Student: How does the starting design, a nanobody, sit on its target, a YgiT-type zinc finger protein from a Planctomycetota bacterium?

Target sequence: MQNVAQGPTNHICPVCAGNVDEFVPPVIVVKQEETGDTILRVGTCCPRCASEVASKPMLYADAAEANRVAEGVTGF

Starting design: QVQLQESGGGLVQAGGSLRLSCAASRSSISDYAMNWYRQPPGMQRELVATINDNDYTYYADSVKGRFTISRDRARNTVYLQMNSLKPEDTGVYYCNARRLDRYSSELDNYWGQGTQVTVSS

Predicted starting complex, target first:
Amino acid sequence: MQNVAQGPTNHICPVCAGNVDEFVPPVIVVKQEETGDTILRVGTCCPRCASEVASKPMLYADAAEANRVAEGVTGF
Amino acid sequence: QVQLQESGGGLVQAGGSLRLSCAASRSSISDYAMNWYRQPPGMQRELVATINDNDYTYYADSVKGRFTISRDRARNTVYLQMNSLKPEDTGVYYCNARRLDRYSSELDNYWGQGTQVTVSS
């Protein structure tokens, strides 16, 4: 299990495209892949975006890994 | 509310260059992440580049090394410099502004109308 005190690997929030805030705990997302599971520490700009990632982790996982905003998110 | 207007598109031969502009009005874009998307003919819109509110950038793999996003906060404008253009870069290019509104907790998400880029071989 990775140490959750480590900072996120992404700089661009996958929800809002804004700057990741180091004081917002990263969301731990497990990507299930054919070769095994990958654990990501997904950074976000604020608690609201962190909740969004936690609620739909698979929607945001690839975008966070690529340090980009996710496709298809229009509002909330 | 932010209004966005793209300009600078046109017809260019492969290997050429274009510079797209996205002029914003009614609100400052200083606190927004700014994105360029493109929609190739008959395909879904895809993210091309981002410059966020702290100037971190992202580029799609297909454009890395050829395209550069930048912003001029004083002019309230974002640019996309497109070099070494390929026919595959053909499409409608859209400017997009994103911000999580910390007061309302809503996702602000504004789009321009798009500008056509056509790259002939």
């Amino acid at each position: 299990m990775q140490n959750v005190a480590q900072g996120p690997t992404n700089h661009i929030c996958p929800v809002c495209a804004g700057n990741v805030d180091e004081f917002v705990p990263p969301v731990i997302v497990v990507k299930q892949e054919e070769t095994g599971d990958t654990i990501l520490r997904v950074g976000t700009c604020c608690p609201r975006c962190a909740s969004e990632v936690a609620s739909k982790p698979m929607l945001y996982a690839d975008a966070a890994e690529a340090n980009r905003v996710a496709e298809g998110v229009t509002g909330f | 509310q932010v209004q966005l207007q793209e300009s600078g598109g046109g017809l260019v031969q492969a290997g050429g260059s274009l510079r797209l502009s996205c002029a914003a009005s009614r609100s400052s874009i200083s606190d927004y992440a700014m994105n360029w998307y493109r929609q190739p003919p008959g395909m879904q819109r895809e993210l091309v580049a981002t410059i966020n509110d702290n100037d971190y950038t992202y580029y799609a793999d297909s454009v890395k090394g050829r395209f550069t996003i930048s912003r001029d906060r004083a002019r309230n404008t974002v640019y996309l410099q497109m070099n070494s253009l390929k026919p595959e870069d053909t499409g409608v290019y859209y400017c997009n502004a994103r911000r999580l509104d910390r007061y309302s907790s809503e996702l602000d998400n504004y789009w321009g109308q798009g500008t056509q880029v056509t790259v002939s071989s």

Tutor: Every structure and outcome here is predicted; nothing comes from measurement. Numbering runs sequentially along each chain, without an antibody scheme.

The binder meets mostly loops. Its CDR1 and CDR2 face the target's His11 and Ala17 to Asn19, while framework Leu47 and CDR2's Tyr58 rest against target Arg68. CDR3 covers the area around target Cys16, Cys45, Cys46 and Phe76. Many of the hydrogen bonds go to the target's backbone.

Student: The first trial mutates the binder's leucine 107 to asparagine. With that difference alone, does predicted binding stay the same?

Tutor: No, it falls sharply. Leu107, in CDR3, lies against target Cys16, Gly75 and Phe76, and the variant has no reliable docked position. A polar amide is probably a poor cover for that nonpolar patch.

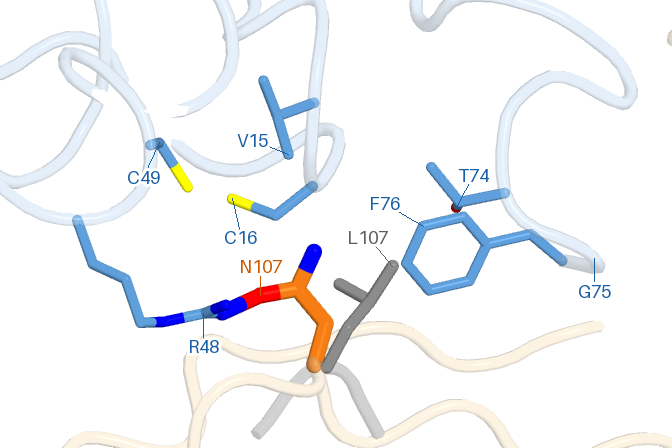
Binder leucine 107 to asparagine near target Cys16, Gly75 and Phe76, with the old side chain gray, the new one orange and target residues blue. Only one of the repeated predictions is pictured each time, with dashes for its possible hydrogen bonds; the text goes by what most predictions agree on, which may be fewer bonds.

Student: Is tyrosine 56 to alanine, together with arginine 102 to leucine, a predicted gain, loss or neutral change?

Tutor: A large loss. In CDR2, Tyr56 leans on target His11; in CDR3, Arg102 hydrogen-bonds to target Cys45's backbone. Alanine has no ring and leucine no side-chain donor. The variant's placement is uncertain, and neither mutation can be singled out.

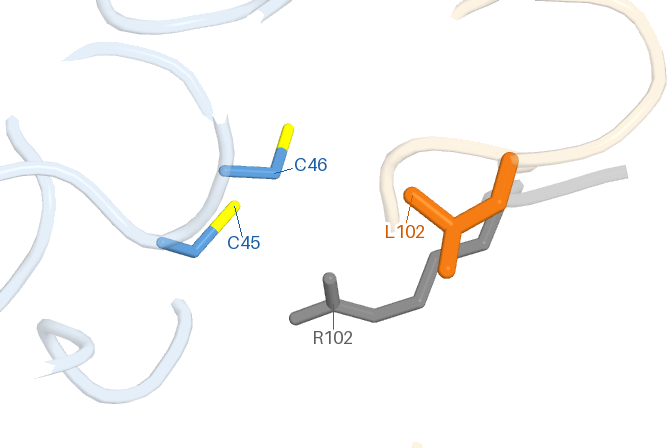
Binder arginine 102 to leucine, overlaid on the earlier pose, beside target Cys45 and Cys46.

Student: Is the variant with asparagine 35 to tyrosine predicted to bind more strongly?

Tutor: No, it appears to bind far more weakly. Asn35, in CDR1, only grazes target Ala17 and Val69, yet with tyrosine no convincing complex forms. Light contact need not mean spare room, and the ring may crowd the interface.

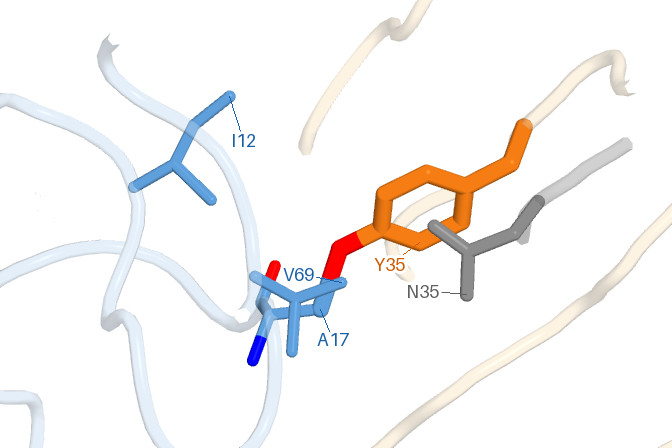
Binder asparagine 35 to tyrosine near target Ile12, Ala17 and Val69.

Student: Do aspartate 53 to glutamate and arginine 98 to tyrosine together improve predicted binding?

Tutor: No, they bring a large regression, with no dependable pose. CDR2's Asp53 hydrogen-bonds to target Asn19's backbone. CDR3's Arg98 bonds to the backbone of target Val15 and Val73 while touching Cys16 and Val69. Tyrosine could hardly reproduce that bridge, and glutamate may overreach, but their effects can't be separated.

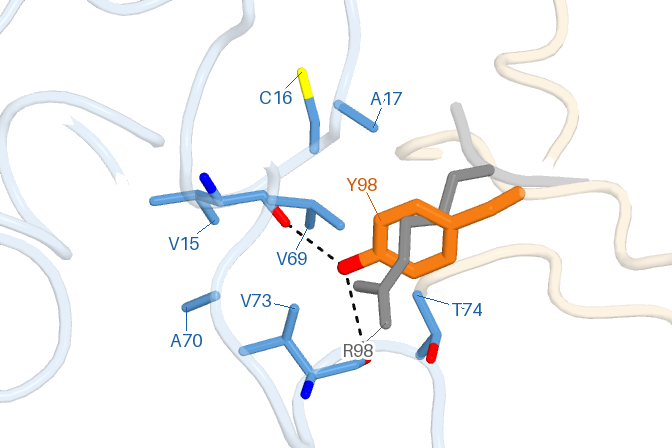
Binder arginine 98 to tyrosine among target Val15, Cys16, Val69 and Val73.

Student: Suppose I claim that tyrosine 56 to phenylalanine makes a better binder than the working design. Do the predictions agree?

Tutor: They disagree; it binds worse. Phe56 keeps the contact with target His11 and adds one with Asn19, so the contacts don't explain the drop. Perhaps the missing hydroxyl suits this fairly polar spot.

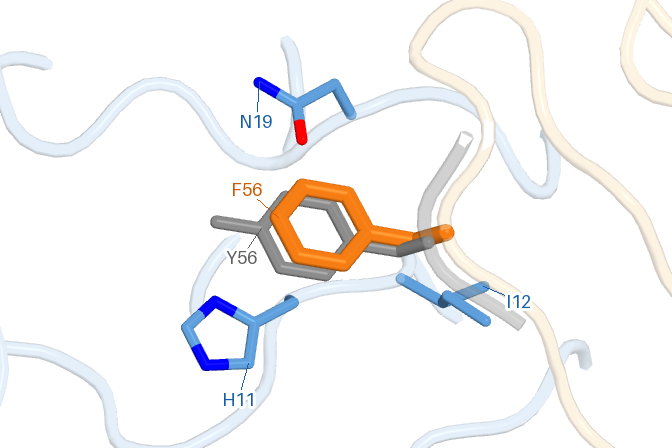
Binder tyrosine 56 to phenylalanine beside target His11, Ile12 and Asn19.

Student: Does aspartate 53 to serine make the modelled binder stickier?

Tutor: No, much less sticky. The hydrogen bond to target Asn19's backbone goes, and the shorter serine finds no lasting contact. Binder Arg98 and Arg102 also lose their bonds to the backbone of target Val15 and Cys45, respectively. That suggests this CDR2 position helps seat the whole binder.

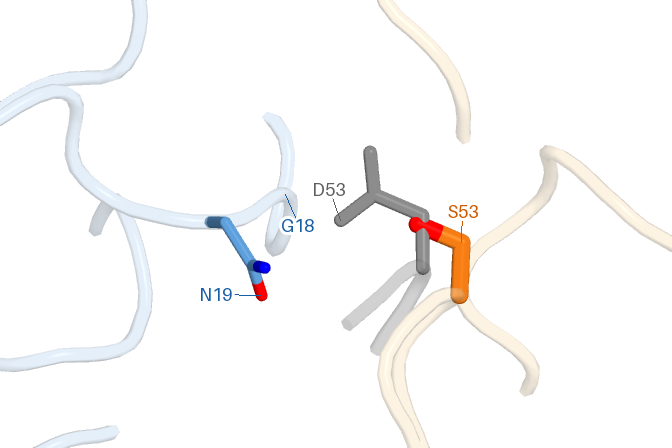
Binder aspartate 53 to serine near target Gly18 and Asn19.

Student: If arginine 102 to glycine is the only change, does computed binding hold steady?

Tutor: No, it decreases greatly, and the binder cannot be placed with confidence. The hydrogen bond to target Cys45 has no replacement, but that need not be the cause. Glycine also removes a positive charge and may loosen CDR3.

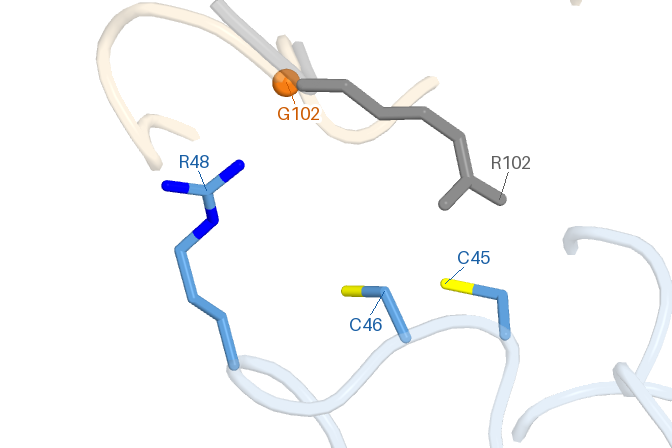
Binder arginine 102 to glycine near target Cys45, Cys46 and Arg48.

Student: How would you label the prediction for asparagine 52 to arginine with leucine 100 to isoleucine: gain, loss or neutral?

Tutor: Loss, a large one, with no settled pose. CDR2's Asn52 sits against target Gly18 and hydrogen-bonds to its backbone. CDR3's Leu100 nestles among target Cys16, Cys45, Cys46, Arg48, Cys49 and Phe76. Arginine may be too long, or isoleucine may branch too near the backbone; either or both could be responsible.

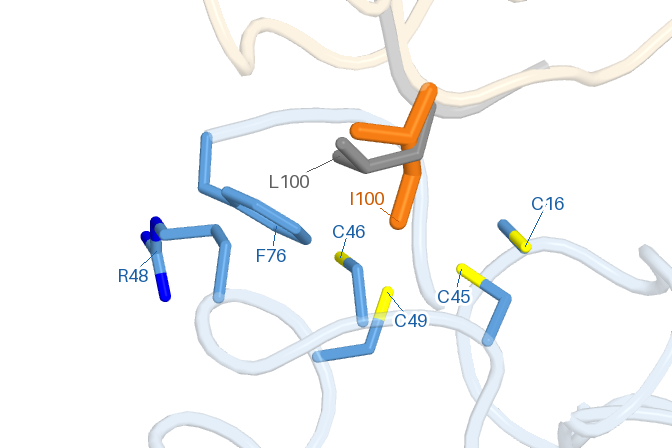
Binder leucine 100 to isoleucine, overlaid on the earlier pose, among target Cys16, Cys45, Cys46, Arg48, Cys49 and Phe76.

Student: Is threonine 50 to tryptophan expected to strengthen binding?

Tutor: No, binding appears far weaker. Thr50, in CDR2, just brushes target Ile12, and the tryptophan variant has no trustworthy fit. As at binder position 35, there may be too little space for a big ring.

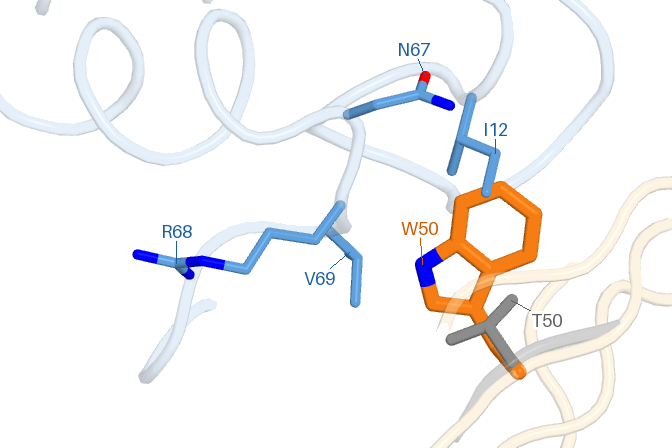
Binder threonine 50 to tryptophan, overlaid on the earlier pose, near target Ile12, Arg68 and Val69.

Student: Does tyrosine 56 to valine represent a predicted improvement?

Tutor: No, a large regression. The ring against target His11 is gone, and no clear binding arrangement emerges. Valine is nonpolar but short and branched, so it probably cannot offer the same reach or flat face.

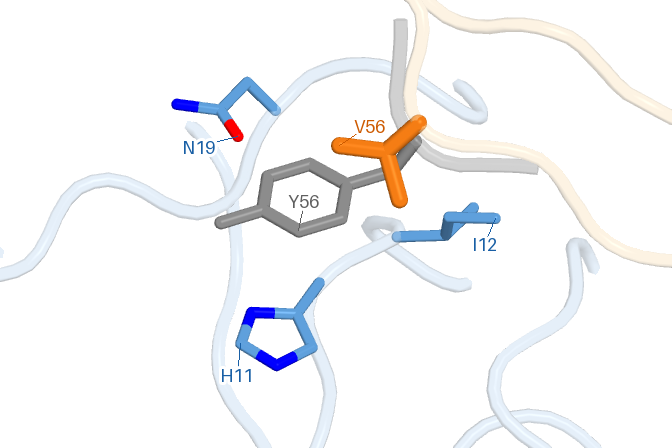
Binder tyrosine 56 to valine, overlaid on the earlier pose, near target His11, Ile12 and Asn19.

Student: My next claim is that tyrosine 56 to serine beats the working design. Agree or disagree?

Tutor: Disagree; it is predicted to bind much worse, again without a reliable pose. Serine keeps a hydroxyl but has no ring to lay against target His11. With phenylalanine and valine, this suggests that the ring matters most, though not every ring serves equally.

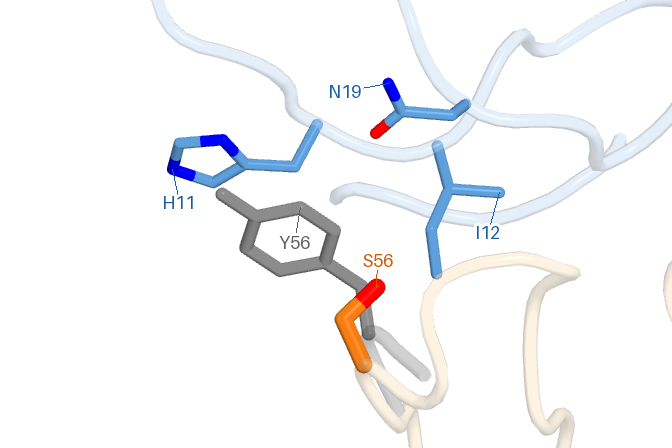
Binder tyrosine 56 to serine, overlaid on the earlier pose, near target His11, Ile12 and Asn19.

Student: Do tyrosine 56 to tryptophan and arginine 102 to lysine together make the binder stickier?

Tutor: Yes, it is predicted to be stickier, and both mutations enter the working design. Trp56 keeps target His11 and also reaches Ile12, plausibly through its broader ring. Lys102 gives up the bond to target Cys45 and holds no persistent contact, so that bond is dispensable here. The contacts point toward tryptophan, but neither mutation appears alone, so the credit stays with the pair.

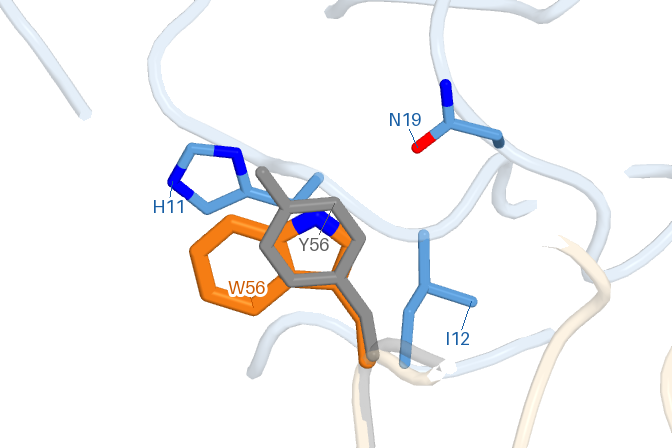
Binder tyrosine 56 to tryptophan beside target His11, Ile12 and Asn19.

Student: If leucine 107 to lysine is the only difference from this working design, is predicted binding unchanged?

Tutor: No, it drops steeply. Leu107 touches target Cys16 and Phe76; lysine keeps only Phe76. Binder Asn52 loses a hydrogen bond to target Ala17's backbone, binder Asn54 loses one to target Asn19, and binder Leu100 leaves target Cys46. This patch seems to suit a charge no better than an amide.

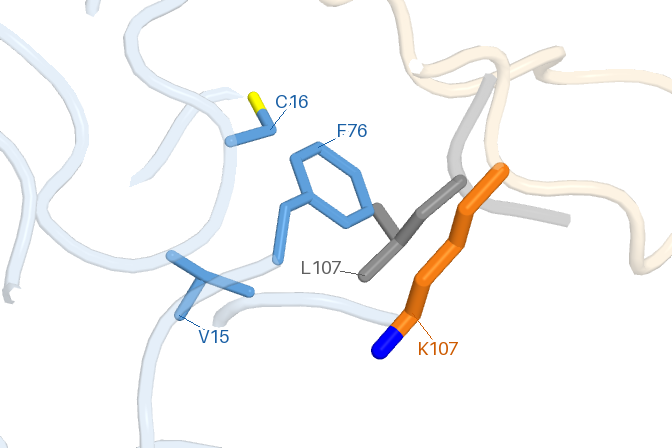
Binder leucine 107 to lysine near target Val15, Cys16 and Phe76.

Student: Gain, loss or neutral for alanine 33 to tryptophan plus tyrosine 58 to valine?

Tutor: A large predicted loss, with the docking left uncertain. CDR1's Ala33 fits against target Ala17, where tryptophan may be too bulky. Valine removes the binder ring that rests on target Arg68. Both are plausible causes, and this trial cannot distinguish them.

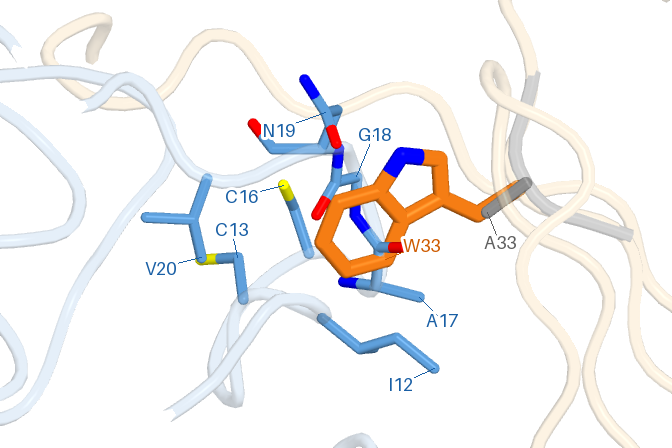
Binder alanine 33 to tryptophan, overlaid on the earlier pose, near target Cys16, Ala17 and Gly18.

Student: Is the variant with serine 105 to aspartate predicted to bind more strongly?

Tutor: Yes, it appears to bind more strongly, and the working design takes up Asp105. Like serine, it sits in CDR3 against target Arg48. A negative charge beside that positive one probably helps, although no salt bridge shows up. Binder Trp56 also gains a hydrogen bond to target Asn19, so part of the benefit may be indirect.

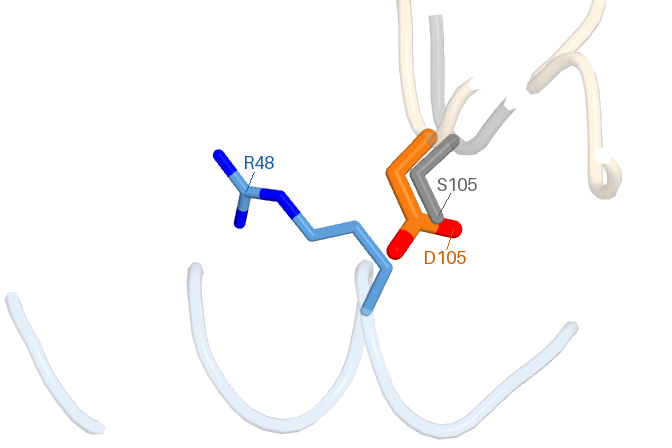
Binder serine 105 to aspartate beside target Arg48.

Student: Does tyrosine 58 to aspartate with aspartate 105 to tryptophan improve modelled binding?

Tutor: No, it is a large regression with no credible pose. Tyr58 lies against target Arg68 and Asp105 against target Arg48. Arginine can partner either a ring or an acid, but these sites evidently don't accept the exchange, at least in combination. Neither mutation can be blamed alone.

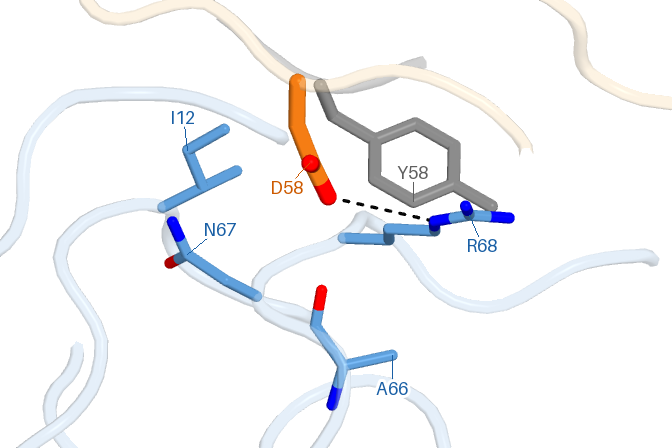
Binder tyrosine 58 to aspartate near target Ile12, Asn67 and Arg68.

Student: I claim that arginine 99 to asparagine outperforms the working design. Do you agree?

Tutor: I disagree; predicted binding is far worse. Both side chains merely skim target Cys16, but their CDR3 neighbours change. Binder Ser104 gains a backbone hydrogen bond to target Arg48, which binder Leu107 now touches too. Meanwhile binder Arg98 loses its bond to target Val73's backbone, and binder Leu100 parts from target Cys46 and Arg48. Arg99 may therefore support the loop's shape.

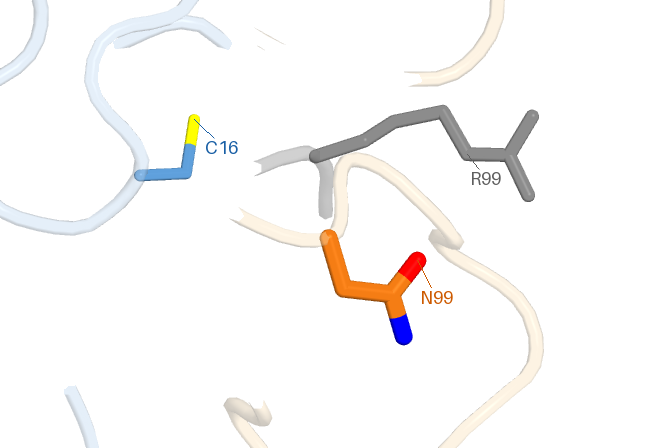
Binder arginine 99 to asparagine near target Cys16.

Student: Which design comes out best overall?

Tutor: The one carrying tyrosine 56 to tryptophan, arginine 102 to lysine and serine 105 to aspartate. It is predicted to bind far better than the start, with a confidently modelled interface.

Final design: QVQLQESGGGLVQAGGSLRLSCAASRSSISDYAMNWYRQPPGMQRELVATINDNDWTYYADSVKGRFTISRDRARNTVYLQMNSLKPEDTGVYYCNARRLDKYSDELDNYWGQGTQVTVSS

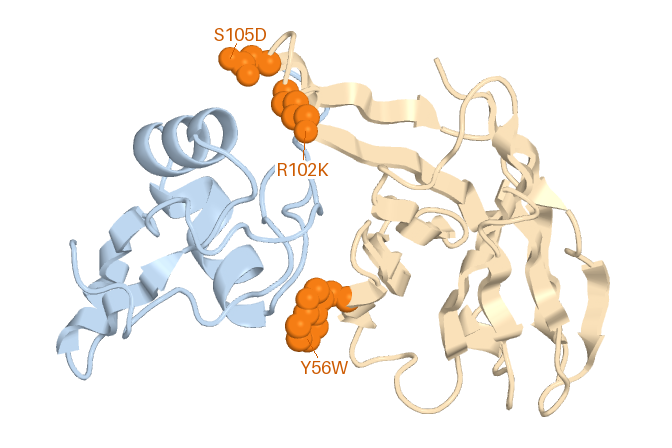
The whole final complex, with the target pale blue, the binder pale orange and side chains that differ from the start as orange spheres.

Student: So what does this target want from a binder?

Tutor: In CDR3, the predictions favor leucines at 100 and 107 over the target's Cys16 and Phe76 patch, Arg98 bridging the backbone of target Val15 and Val73, and an acid at 105 beside target Arg48. They also favor keeping binder Arg99, apparently for support.

In CDR2, they favor a large ring with a polar group at 56, against target His11 and Ile12; tryptophan does best, in company with binder Lys102. Binder Asn52, Asp53 and Asn54 supply hydrogen bonds along target Ala17 to Asn19, and binder Leu47 and Tyr58 cover target Arg68. The case for keeping binder Ala33, Asn52, Tyr58, Arg98 and Leu100 rests on contacts and paired mutations, so it is less certain.

The predictions disfavor polar or charged replacements at binder position 107, small side chains at 56, serine at 53, glycine at 102, and bulky rings at 35 or 50, where slight contact is no promise of room.